# Fitting a nanobody to a charged helix and an exposed strand

How does a binder grip a surface where small nonpolar patches lie among charged side chains? It must cover the patches without burying charges or backbone groups that have no partner. Our target, a ribosomal subunit interface protein from Prevotellaceae, poses this problem across a helix and its neighbouring N-terminal strand. All structures and changes in binding here are computed, not measured.

Target sequence: MEFKLKTNKFTATDKLVAYVEKKVAKLEKHDAVQRVELTLEVVKPETSKNKEARLNVVVAGRTIHAEKIADTFEEAVDLCVDVARRELAENKENHS

Starting nanobody: EVQLVESGGGLVQAGGSLRLSCVASGITISNKWLAWYRQPPGNERDWVATIGSFGTIYADSVKGRFTVSRDNAKNTLYLQMNSLEPEDTATYYCWDNGNKIWGQGTLVTVSS

Structure prediction before any mutation:
């Protein structure tokens, strides 16, 4: 699985990068995943709940997409990965 | 120029052990997202294990038998393979996610 992380309008700490990489690396357990692209962005920096995560999970023949905004990037990423894991699990059950 | 060179492959009997090496040049490997993959004959490339700053994760098929480590001084990634099975027969590749590059591969053949 290829992973690309992009950060917009902020500098990610080593702790955030490690957290993100750990969560994304678990998608390796899904044999169909070819590439994961994650974009983290501070949106509307003067407001609460302004940490956006945009996740693309590329599998054979399609892309799973999730976008979430939360108080922290860790939460936004967790929510995106949860969406992707559910869709990967449903797809595996339905297509086998 | 970034390069990865795998070595240590060969023929081994089932139940045996083998250690693969991946020597990196043009990058430092400390804390980098690196992975081992394998391609069984006539099949697609399968994920084996990933190492990053967060630690290591393994495919379920190799967990408990394979161990990934790195030696930062030698700029080398290792795959220790124990309790080898015929199903482990494959060409093993290392992967550097940062630069999106593969090594050339090293063949492991496990005979029953």
């Amino acid at each position: 699985m290829e992973f690309k992380l992009k950060t917009n309008k902020f500098t990610a700490t080593d702790k955030l990068v490690a957290y993100v990489e750990k969560k994304v690396a678990k998608l390796e357990k899904h044999d169909a995943v070819q590439r994961v692209e994650l974009t983290l962005e501070v949106v509307k920096p003067e407001t609460s709940k302004n940490k956006e995560a945009r996740l693309n999970v590329v599998v054979a023949g399609r892309t799973i997409h999730a976008e979430k905004i939360a108080d922290t990037f860790e939460e936004a990423v967790d929510l995106c990965v949860d969406v992707a894991r559910r869709e990967l699990a449903e797809n595996k059950e339905n297509h086998s | 120029e970034v390069q990865l060179v795998e070595s240590g492959g060969g023929l081994v009997q089932a139940g045996g052990s083998l250690r693969l090496s991946c020597v990196a040049s043009g990058i430092t490997i400390s804390n980098k997202w690196l992975a081992w993959y394998r391609q069984p004959p006539g099949n697609e490339r399968d994920w084996v294990a990933t190492i990053g700053s967060f630690g290591t994760i393994y495919a379920d098929s190799v967990k408990g038998r394979f161990t990934v480590s790195r030696d930062n001084a030698k700029n080398t990634l290792y795959l220790q393979m124990n309790s080898l099975e015929p199903e482990d027969t494959a060409t093993y590749y290392c992967w550097d996610n940062g630069n999106k590059i593969w090594g050339q591969g090293t063949l492991v053949t496990v005979s029953s």

Numbering runs sequentially along each chain, without an antibody numbering scheme.

At the start, the binder's Trp33, in CDR1, spans target Met1, Phe3, Glu21, Val24 and Ala25. CDR2 faces the helix and CDR3 the strand. In the framework, Tyr37 hydrogen-bonds to the backbone of target Met1, and Trp47 rests against target Glu28 and Lys29. This design is the first running best, and each variant is built on and compared with the running best of the moment.

## 1. Positions 97 and 100

Changing asparagine 97 to lysine and lysine 100 to tyrosine greatly reduces predicted binding. Both original CDR3 residues hydrogen-bond to the backbone of target Phe3, and Lys100 also lies against target Glu2. The variant has no reliable binding geometry, so its contacts are unknown, but disturbing both links to the strand is a plausible cause.

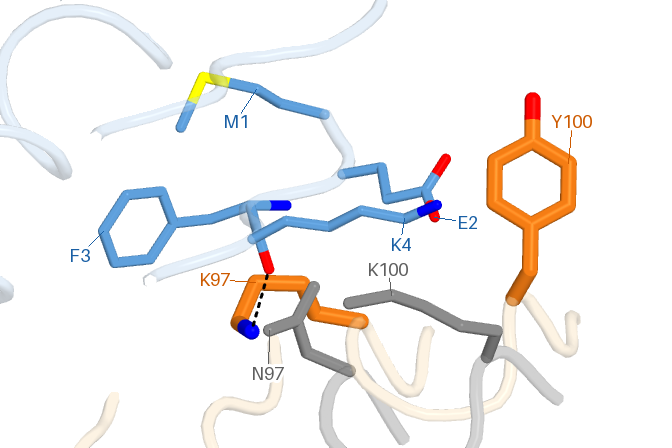
Asparagine 97 to lysine and lysine 100 to tyrosine near target Met1 to Lys4, with old side chains gray, new ones orange and target residues blue. Only one of the repeated predictions is pictured each time, with dashes for its possible hydrogen bonds; the discussion ignores those that don't recur across predictions.

## 2. Positions 53 and 100

With serine 53 to phenylalanine and lysine 100 to isoleucine, the nanobody is predicted to bind far more weakly. Ser53, in CDR2, only grazes target Ala18 and Glu21. No dependable complex emerges: a ring may crowd that spot, or isoleucine may fail to replace lysine's polar contact.

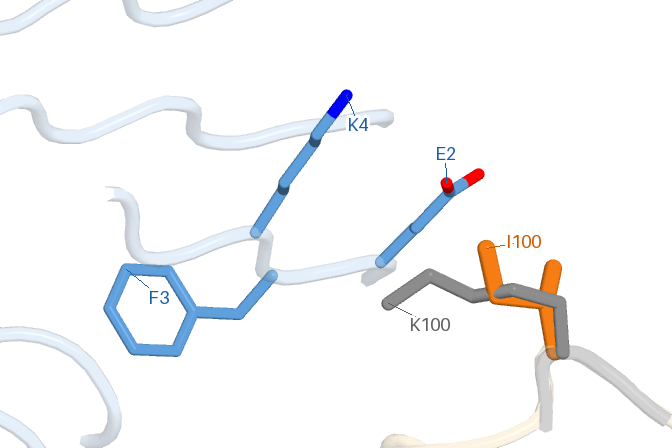
Lysine 100 to isoleucine, overlaid on the earlier pose near target Glu2, Phe3 and Lys4.

## 3. Positions 33 and 54

Tryptophan 33 to isoleucine with phenylalanine 54 to glutamine is computed to be strongly unfavorable. Trp33 bridges strand and helix, while Phe54, in CDR2, covers target Glu21, Lys22 and Ala25. Losing both rings probably removes much of the packing surface, and the binder's placement becomes uncertain.

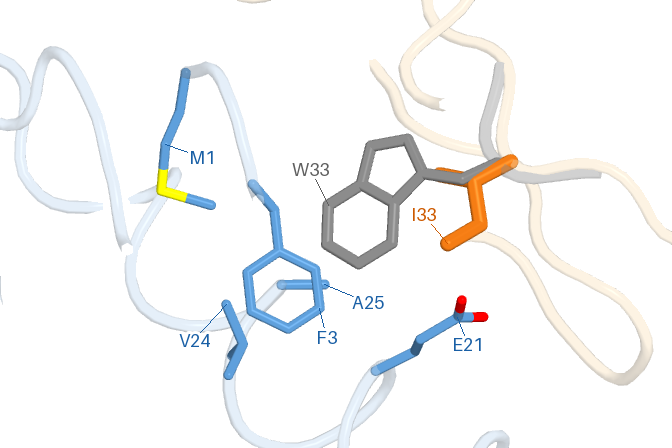
Tryptophan 33 to isoleucine, overlaid on the earlier pose near target Met1, Phe3, Glu21, Val24 and Ala25.

## 4. Positions 57 and 97

Predicted binding is sharply reduced by isoleucine 57 to leucine and asparagine 97 to phenylalanine. Ile57, in CDR2, sits against target Ala25, and leucine keeps its nonpolar character with different branching. Phenylalanine cannot reproduce Asn97's side-chain hydrogen bonding, making it the likelier cause, though no trustworthy model confirms this.

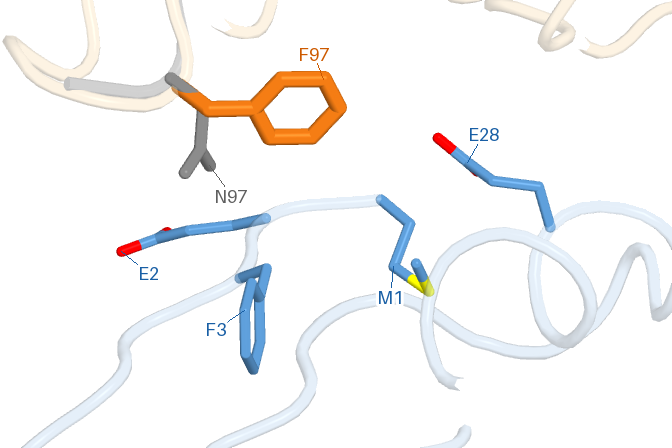
Asparagine 97 to phenylalanine, overlaid on the earlier pose near target Met1, Glu2, Phe3 and Glu28.

## 5. Positions 54 and 57

The variant carrying phenylalanine 54 to tyrosine and isoleucine 57 to glutamate is predicted to bind much more weakly. Both original residues touch target Ala25, whose methyl group offers nothing to a carboxylate. Burying glutamate there could be costly, but without a credible complex, tyrosine's share remains unknown.

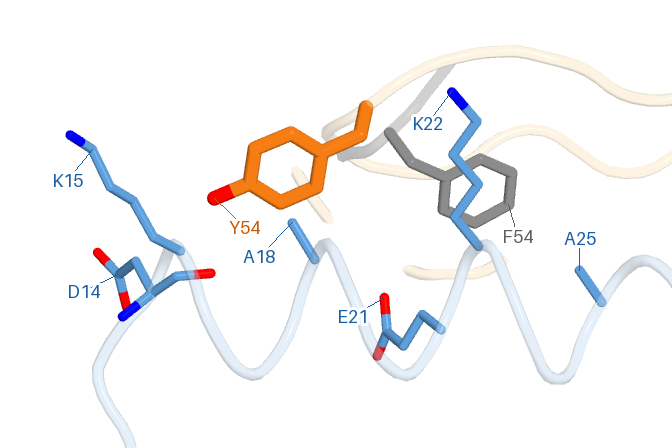
Phenylalanine 54 to tyrosine, overlaid on the earlier pose near target Ala18, Glu21, Lys22 and Ala25.

## 6. Positions 50 and 100

Changing threonine 50 to tyrosine and lysine 100 to arginine greatly improves predicted binding. Thr50, in CDR2, only hydrogen-bonds to target Glu28. Tyr50 keeps that interaction, adds a hydrogen bond to the backbone of target Met1, and lies against target Met1, Ala25 and Glu28. Tyrosine appears to suit this mixed surface because its ring covers nonpolar atoms while its hydroxyl can both donate and accept hydrogen bonds.

Arg100 gives up lysine's bond to the target Phe3 backbone, but stays against target Glu2 and forms a salt bridge with it. Elsewhere, the binder's Ile57 and Tyr58 backbone reach target Lys29, and its Trp95 hydrogen-bonds to the target Met1 backbone. The gain cannot be divided between the changes, and both enter the new running best.

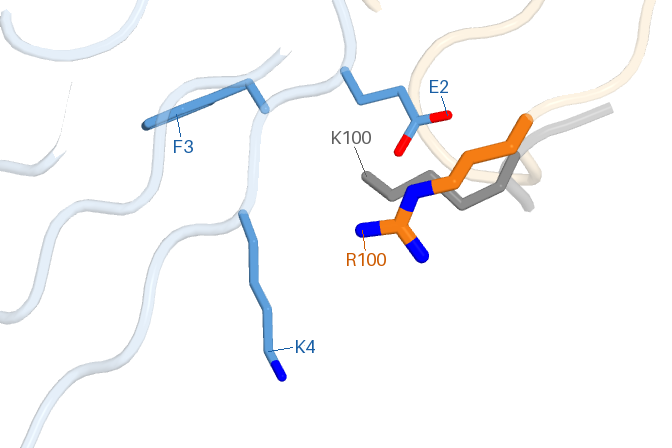
Lysine 100 to arginine near target Glu2, Phe3 and Lys4.

## 7. Positions 97 and 100

Asparagine 97 to aspartate with arginine 100 to glycine is computed to be highly unfavorable. Glycine cannot make the salt bridge to target Glu2, and aspartate replaces the amide at target Phe3 with a negative charge close to that glutamate. Either could explain why no convincing complex forms.

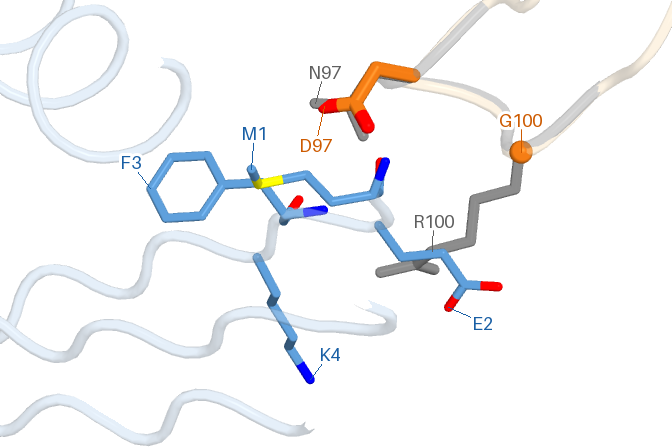
Asparagine 97 to aspartate and arginine 100 to glycine, overlaid on the earlier pose near target Met1 to Lys4.

## 8. Positions 54 and 95

After phenylalanine 54 to isoleucine and tryptophan 95 to serine, predicted binding is heavily reduced. Trp95, in CDR3, bonds to the target Met1 backbone and leans on target Glu2. Serine is probably too short for either role, and isoleucine offers the helix no flat face. The resulting geometry is unresolved.

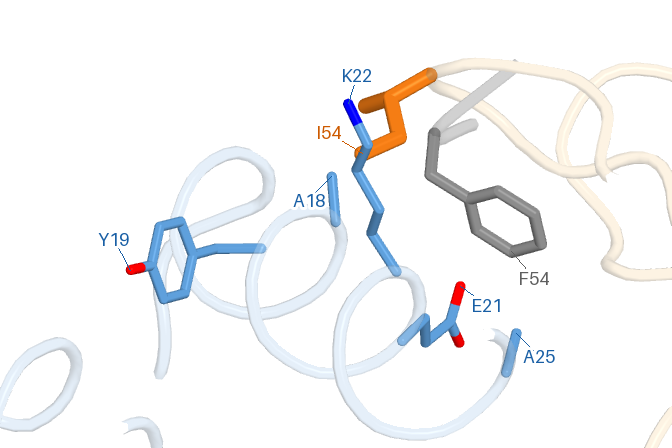
Phenylalanine 54 to isoleucine, overlaid on the earlier pose near target Ala18, Glu21, Lys22 and Ala25.

## 9. Positions 33 and 53

Tryptophan 33 to phenylalanine and serine 53 to leucine give a nanobody predicted to bind far more weakly. The smaller ring may not span target strand and helix as Trp33 does, while leucine adds bulk beside target Ala18 and Glu21. No firm placement is available to separate these effects.

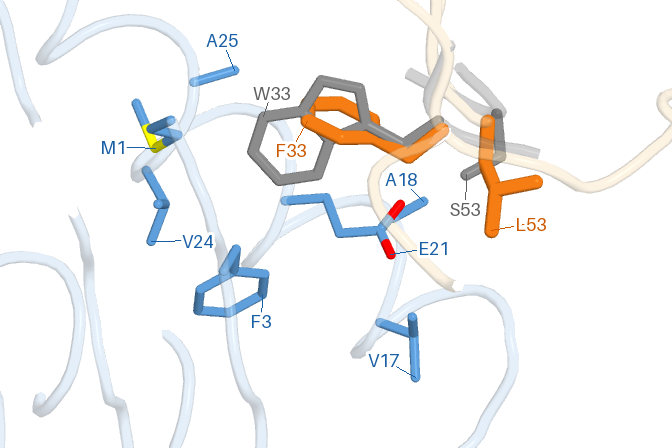
Tryptophan 33 to phenylalanine and serine 53 to leucine, overlaid on the earlier pose near target Phe3, Ala18, Glu21 and Ala25.

## 10. Positions 33 and 100

Together, tryptophan 33 to methionine and arginine 100 to tyrosine are computed to be very unfavorable. Methionine lacks the broad, rigid face that meets target Met1 and Phe3, and tyrosine has no charge for target Glu2. The binder finds no clear position, suggesting that nonpolar surface alone is insufficient.

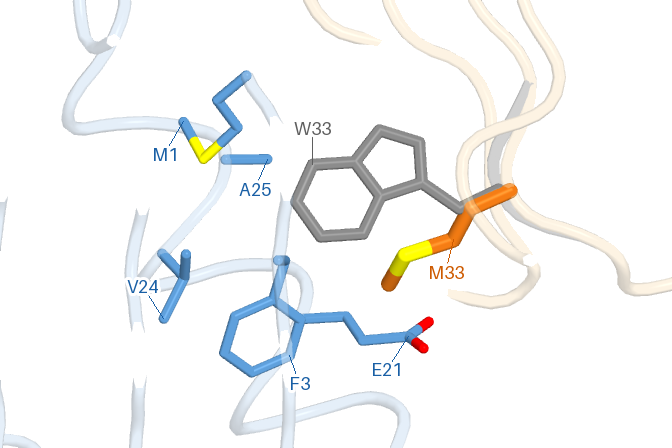
Tryptophan 33 to methionine, overlaid on the earlier pose near target Met1, Phe3, Glu21, Val24 and Ala25.

## 11. Positions 50 and 54

Predicted binding is greatly reduced with tyrosine 50 to phenylalanine and phenylalanine 54 to tyrosine. In effect, a hydroxyl moves between rings. It leaves a position with partners, target Glu28 and the Met1 backbone, for one beside target Glu21 and Lys22 where it may find none. The modelled complex is too uncertain to check.

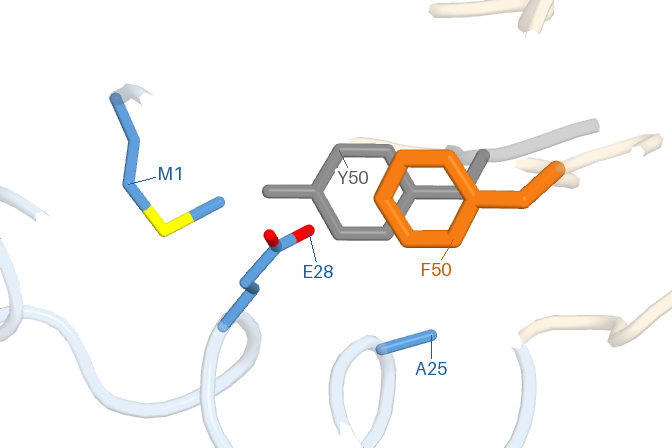
Tyrosine 50 to phenylalanine near target Met1, Ala25 and Glu28.

## 12. Positions 50 and 97

Combining tyrosine 50 to phenylalanine with asparagine 97 to lysine is computed to be strongly unfavorable. The original residues bond to the backbone at target Met1 and Phe3, respectively. Phenylalanine has no polar tip and lysine's amine can only donate, which may explain the lack of a dependable complex.

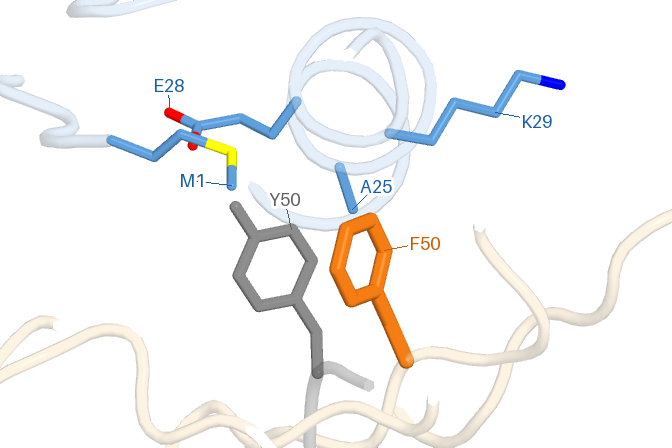
Tyrosine 50 to phenylalanine near target Met1, Ala25, Glu28 and Lys29.

## 13. Positions 50 and 58

With tyrosine 50 to lysine and tyrosine 58 to arginine, the binder is predicted to bind much more weakly. Lysine might pair with target Glu28, but lacks the ring that covers target Met1 and Ala25. Tyr58, in CDR2, meets target Lys29 through its backbone, which arginine retains, though the added charge could repel. No reliable arrangement emerges.

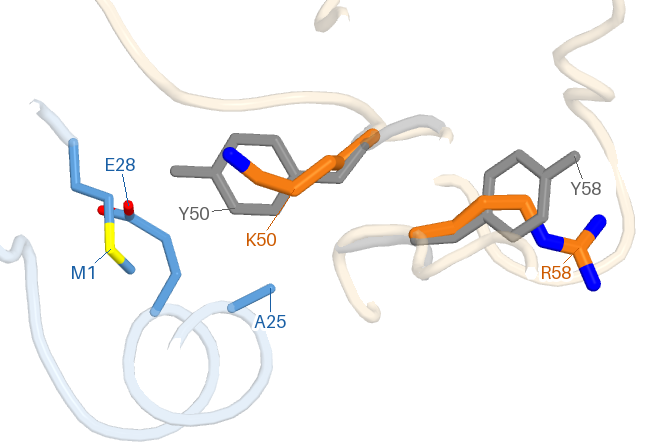
Tyrosine 50 to lysine and tyrosine 58 to arginine, overlaid on the earlier pose near target Met1, Ala25 and Glu28.

## 14. Positions 50 and 97

Tyrosine 50 to lysine with asparagine 97 to tryptophan sharply reduces predicted binding. The ring over target Met1 disappears, while a bulky indole replaces the amide at the target Phe3 backbone. Poor fit at either place could leave the binder, as here, without a well-defined position.

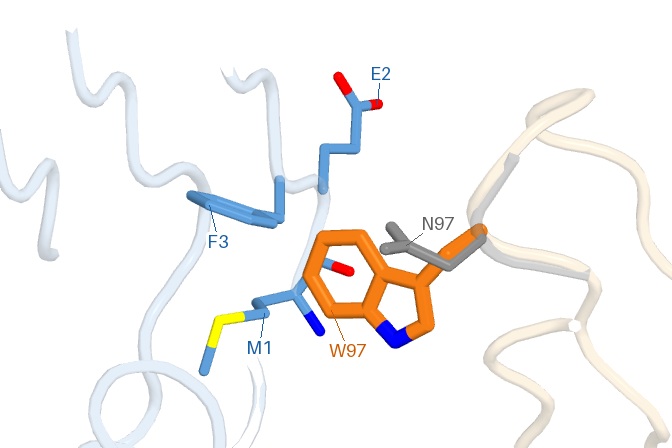
Asparagine 97 to tryptophan, overlaid on the earlier pose near target Met1, Glu2 and Phe3.

## 15. Positions 54 and 97

Phenylalanine 54 to tyrosine plus asparagine 97 to aspartate is computed to be highly unfavorable. These small changes add a hydroxyl against the target helix and remove a hydrogen-bond donor at the strand. The new contacts cannot be established, but the result suggests that similar shape does not ensure suitable chemistry.

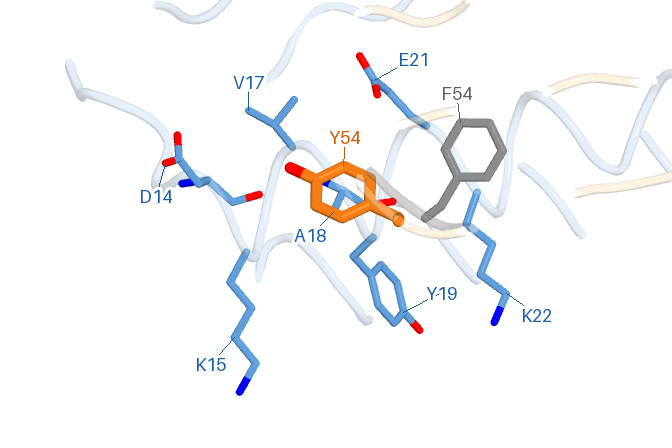
Phenylalanine 54 to tyrosine, overlaid on the earlier pose near target Ala18, Glu21 and Lys22.

## 16. Positions 97 and 100

A nanobody with asparagine 97 to aspartate and arginine 100 to tyrosine is predicted to bind far more weakly. CDR3 gains a negative charge and loses the positive one paired with target Glu2. As in variant 7, no credible complex results, so a ring at 100 does not rescue this combination.

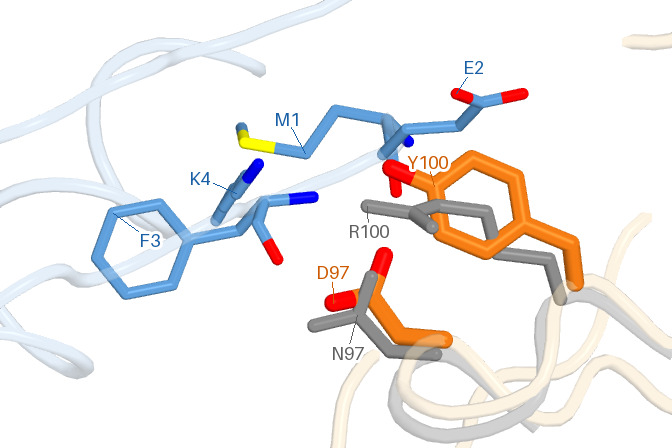
Asparagine 97 to aspartate and arginine 100 to tyrosine, overlaid on the earlier pose near target Met1 to Lys4.

## 17. Positions 50 and 53

Predicted binding is heavily reduced by tyrosine 50 to phenylalanine and serine 53 to glycine, and the geometry is again uncertain. Ser53 hardly meets the target, so suspicion falls on the lost hydroxyl at target Met1 and Glu28, as in variants 11 and 12. Glycine could, however, also loosen CDR2.

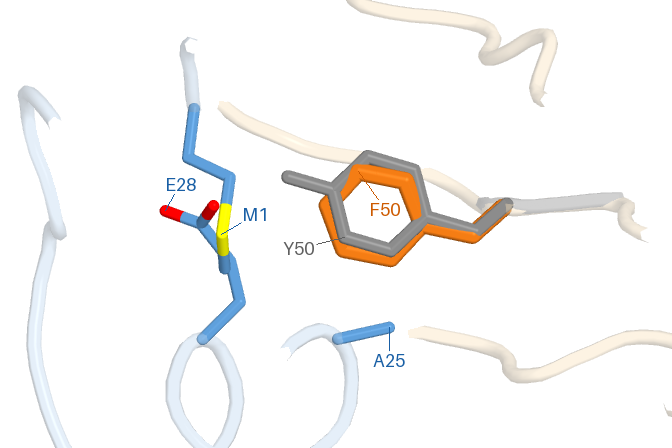
Tyrosine 50 to phenylalanine, overlaid on the earlier pose near target Met1, Ala25 and Glu28.

## 18. Positions 54 and 97

With phenylalanine 54 to tryptophan and asparagine 97 to glutamine, predicted binding is improved. Trp54 keeps phenylalanine's contacts with target Glu21, Lys22 and Ala25, extends to Ala18, and hydrogen-bonds to Glu21. The indole seems to provide both more surface and a well-placed donor.

Gln97 preserves the bond to the target Phe3 backbone and, being one methylene longer, also nestles against that residue. The binder's Trp33 loses touch with target Val24. Neither change is tested alone, and both pass into the new running best.

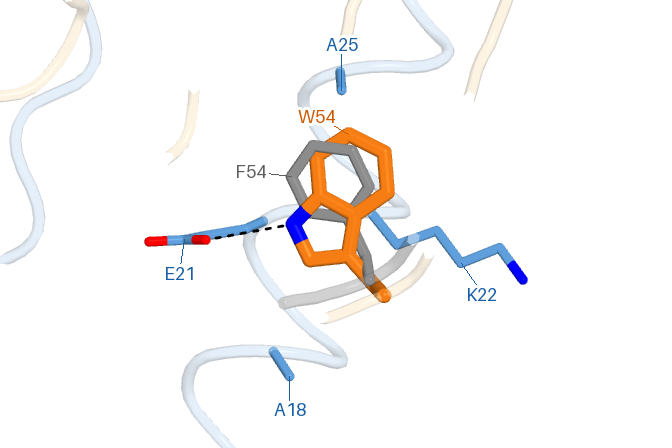
Phenylalanine 54 to tryptophan near target Ala18, Glu21, Lys22 and Ala25.

## 19. Positions 50 and 57

Tyrosine 50 to lysine with isoleucine 57 to tyrosine greatly reduces predicted binding. Ile57 now fits against target Ala25, Lys26 and Lys29, where a ring may be too large. No trustworthy complex shows this, and lysine at 50, shared with variants 13 and 14, may be explanation enough.

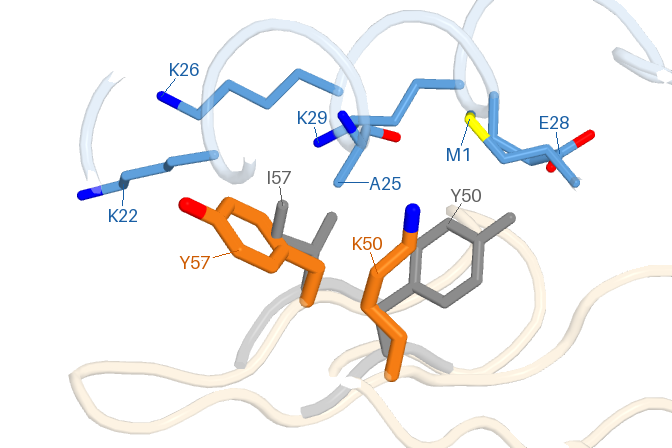
Tyrosine 50 to lysine and isoleucine 57 to tyrosine, overlaid on the earlier pose near target Met1, Ala25, Lys26, Glu28 and Lys29.

## What the target asks of a binder

The overall best is variant 18, carrying Tyr50, Trp54, Gln97 and Arg100. Its interface is modelled with confidence, and it is predicted to bind far more tightly than the start.

Final nanobody: EVQLVESGGGLVQAGGSLRLSCVASGITISNKWLAWYRQPPGNERDWVAYIGSWGTIYADSVKGRFTVSRDNAKNTLYLQMNSLEPEDTATYYCWDQGNRIWGQGTLVTVSS

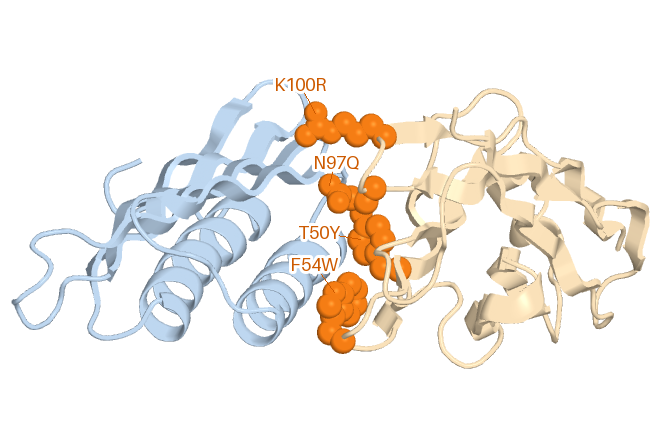
The final complex, with the target pale blue, the binder pale orange and side chains that differ from the start as orange spheres.

Because changes always come in pairs, the preferences at single positions are inferences. Along the helix, the predictions favor broad aromatic side chains that reach the nonpolar patches: Trp33 spanning target Phe3 and Ala25, Tyr50 with its hydroxyl serving target Met1 and Glu28, and Trp54 with its donor at target Glu21. Compact Ile57 and framework Trp47 complete the packing around target Lys29.

Along the strand, they favor polar partners: the binder's Tyr37 and Trp95 for the target Met1 backbone, a neutral amide at 97 for the target Phe3 backbone, and a positive side chain at 100 for target Glu2. The binder's Lys63 remains near target Lys29, a possible repulsion left untested.

The predictions argue against shrinking Trp33 or Trp95, removing the hydroxyl or ring at 50, placing a charge or ring at 97, and neutralizing 100. No replacement of Ser53, Ile57 or Tyr58 appears in a favorable variant, nor does tyrosine, isoleucine or glutamine at 54. The favored designs extend their packing while keeping their polar groups paired with the target.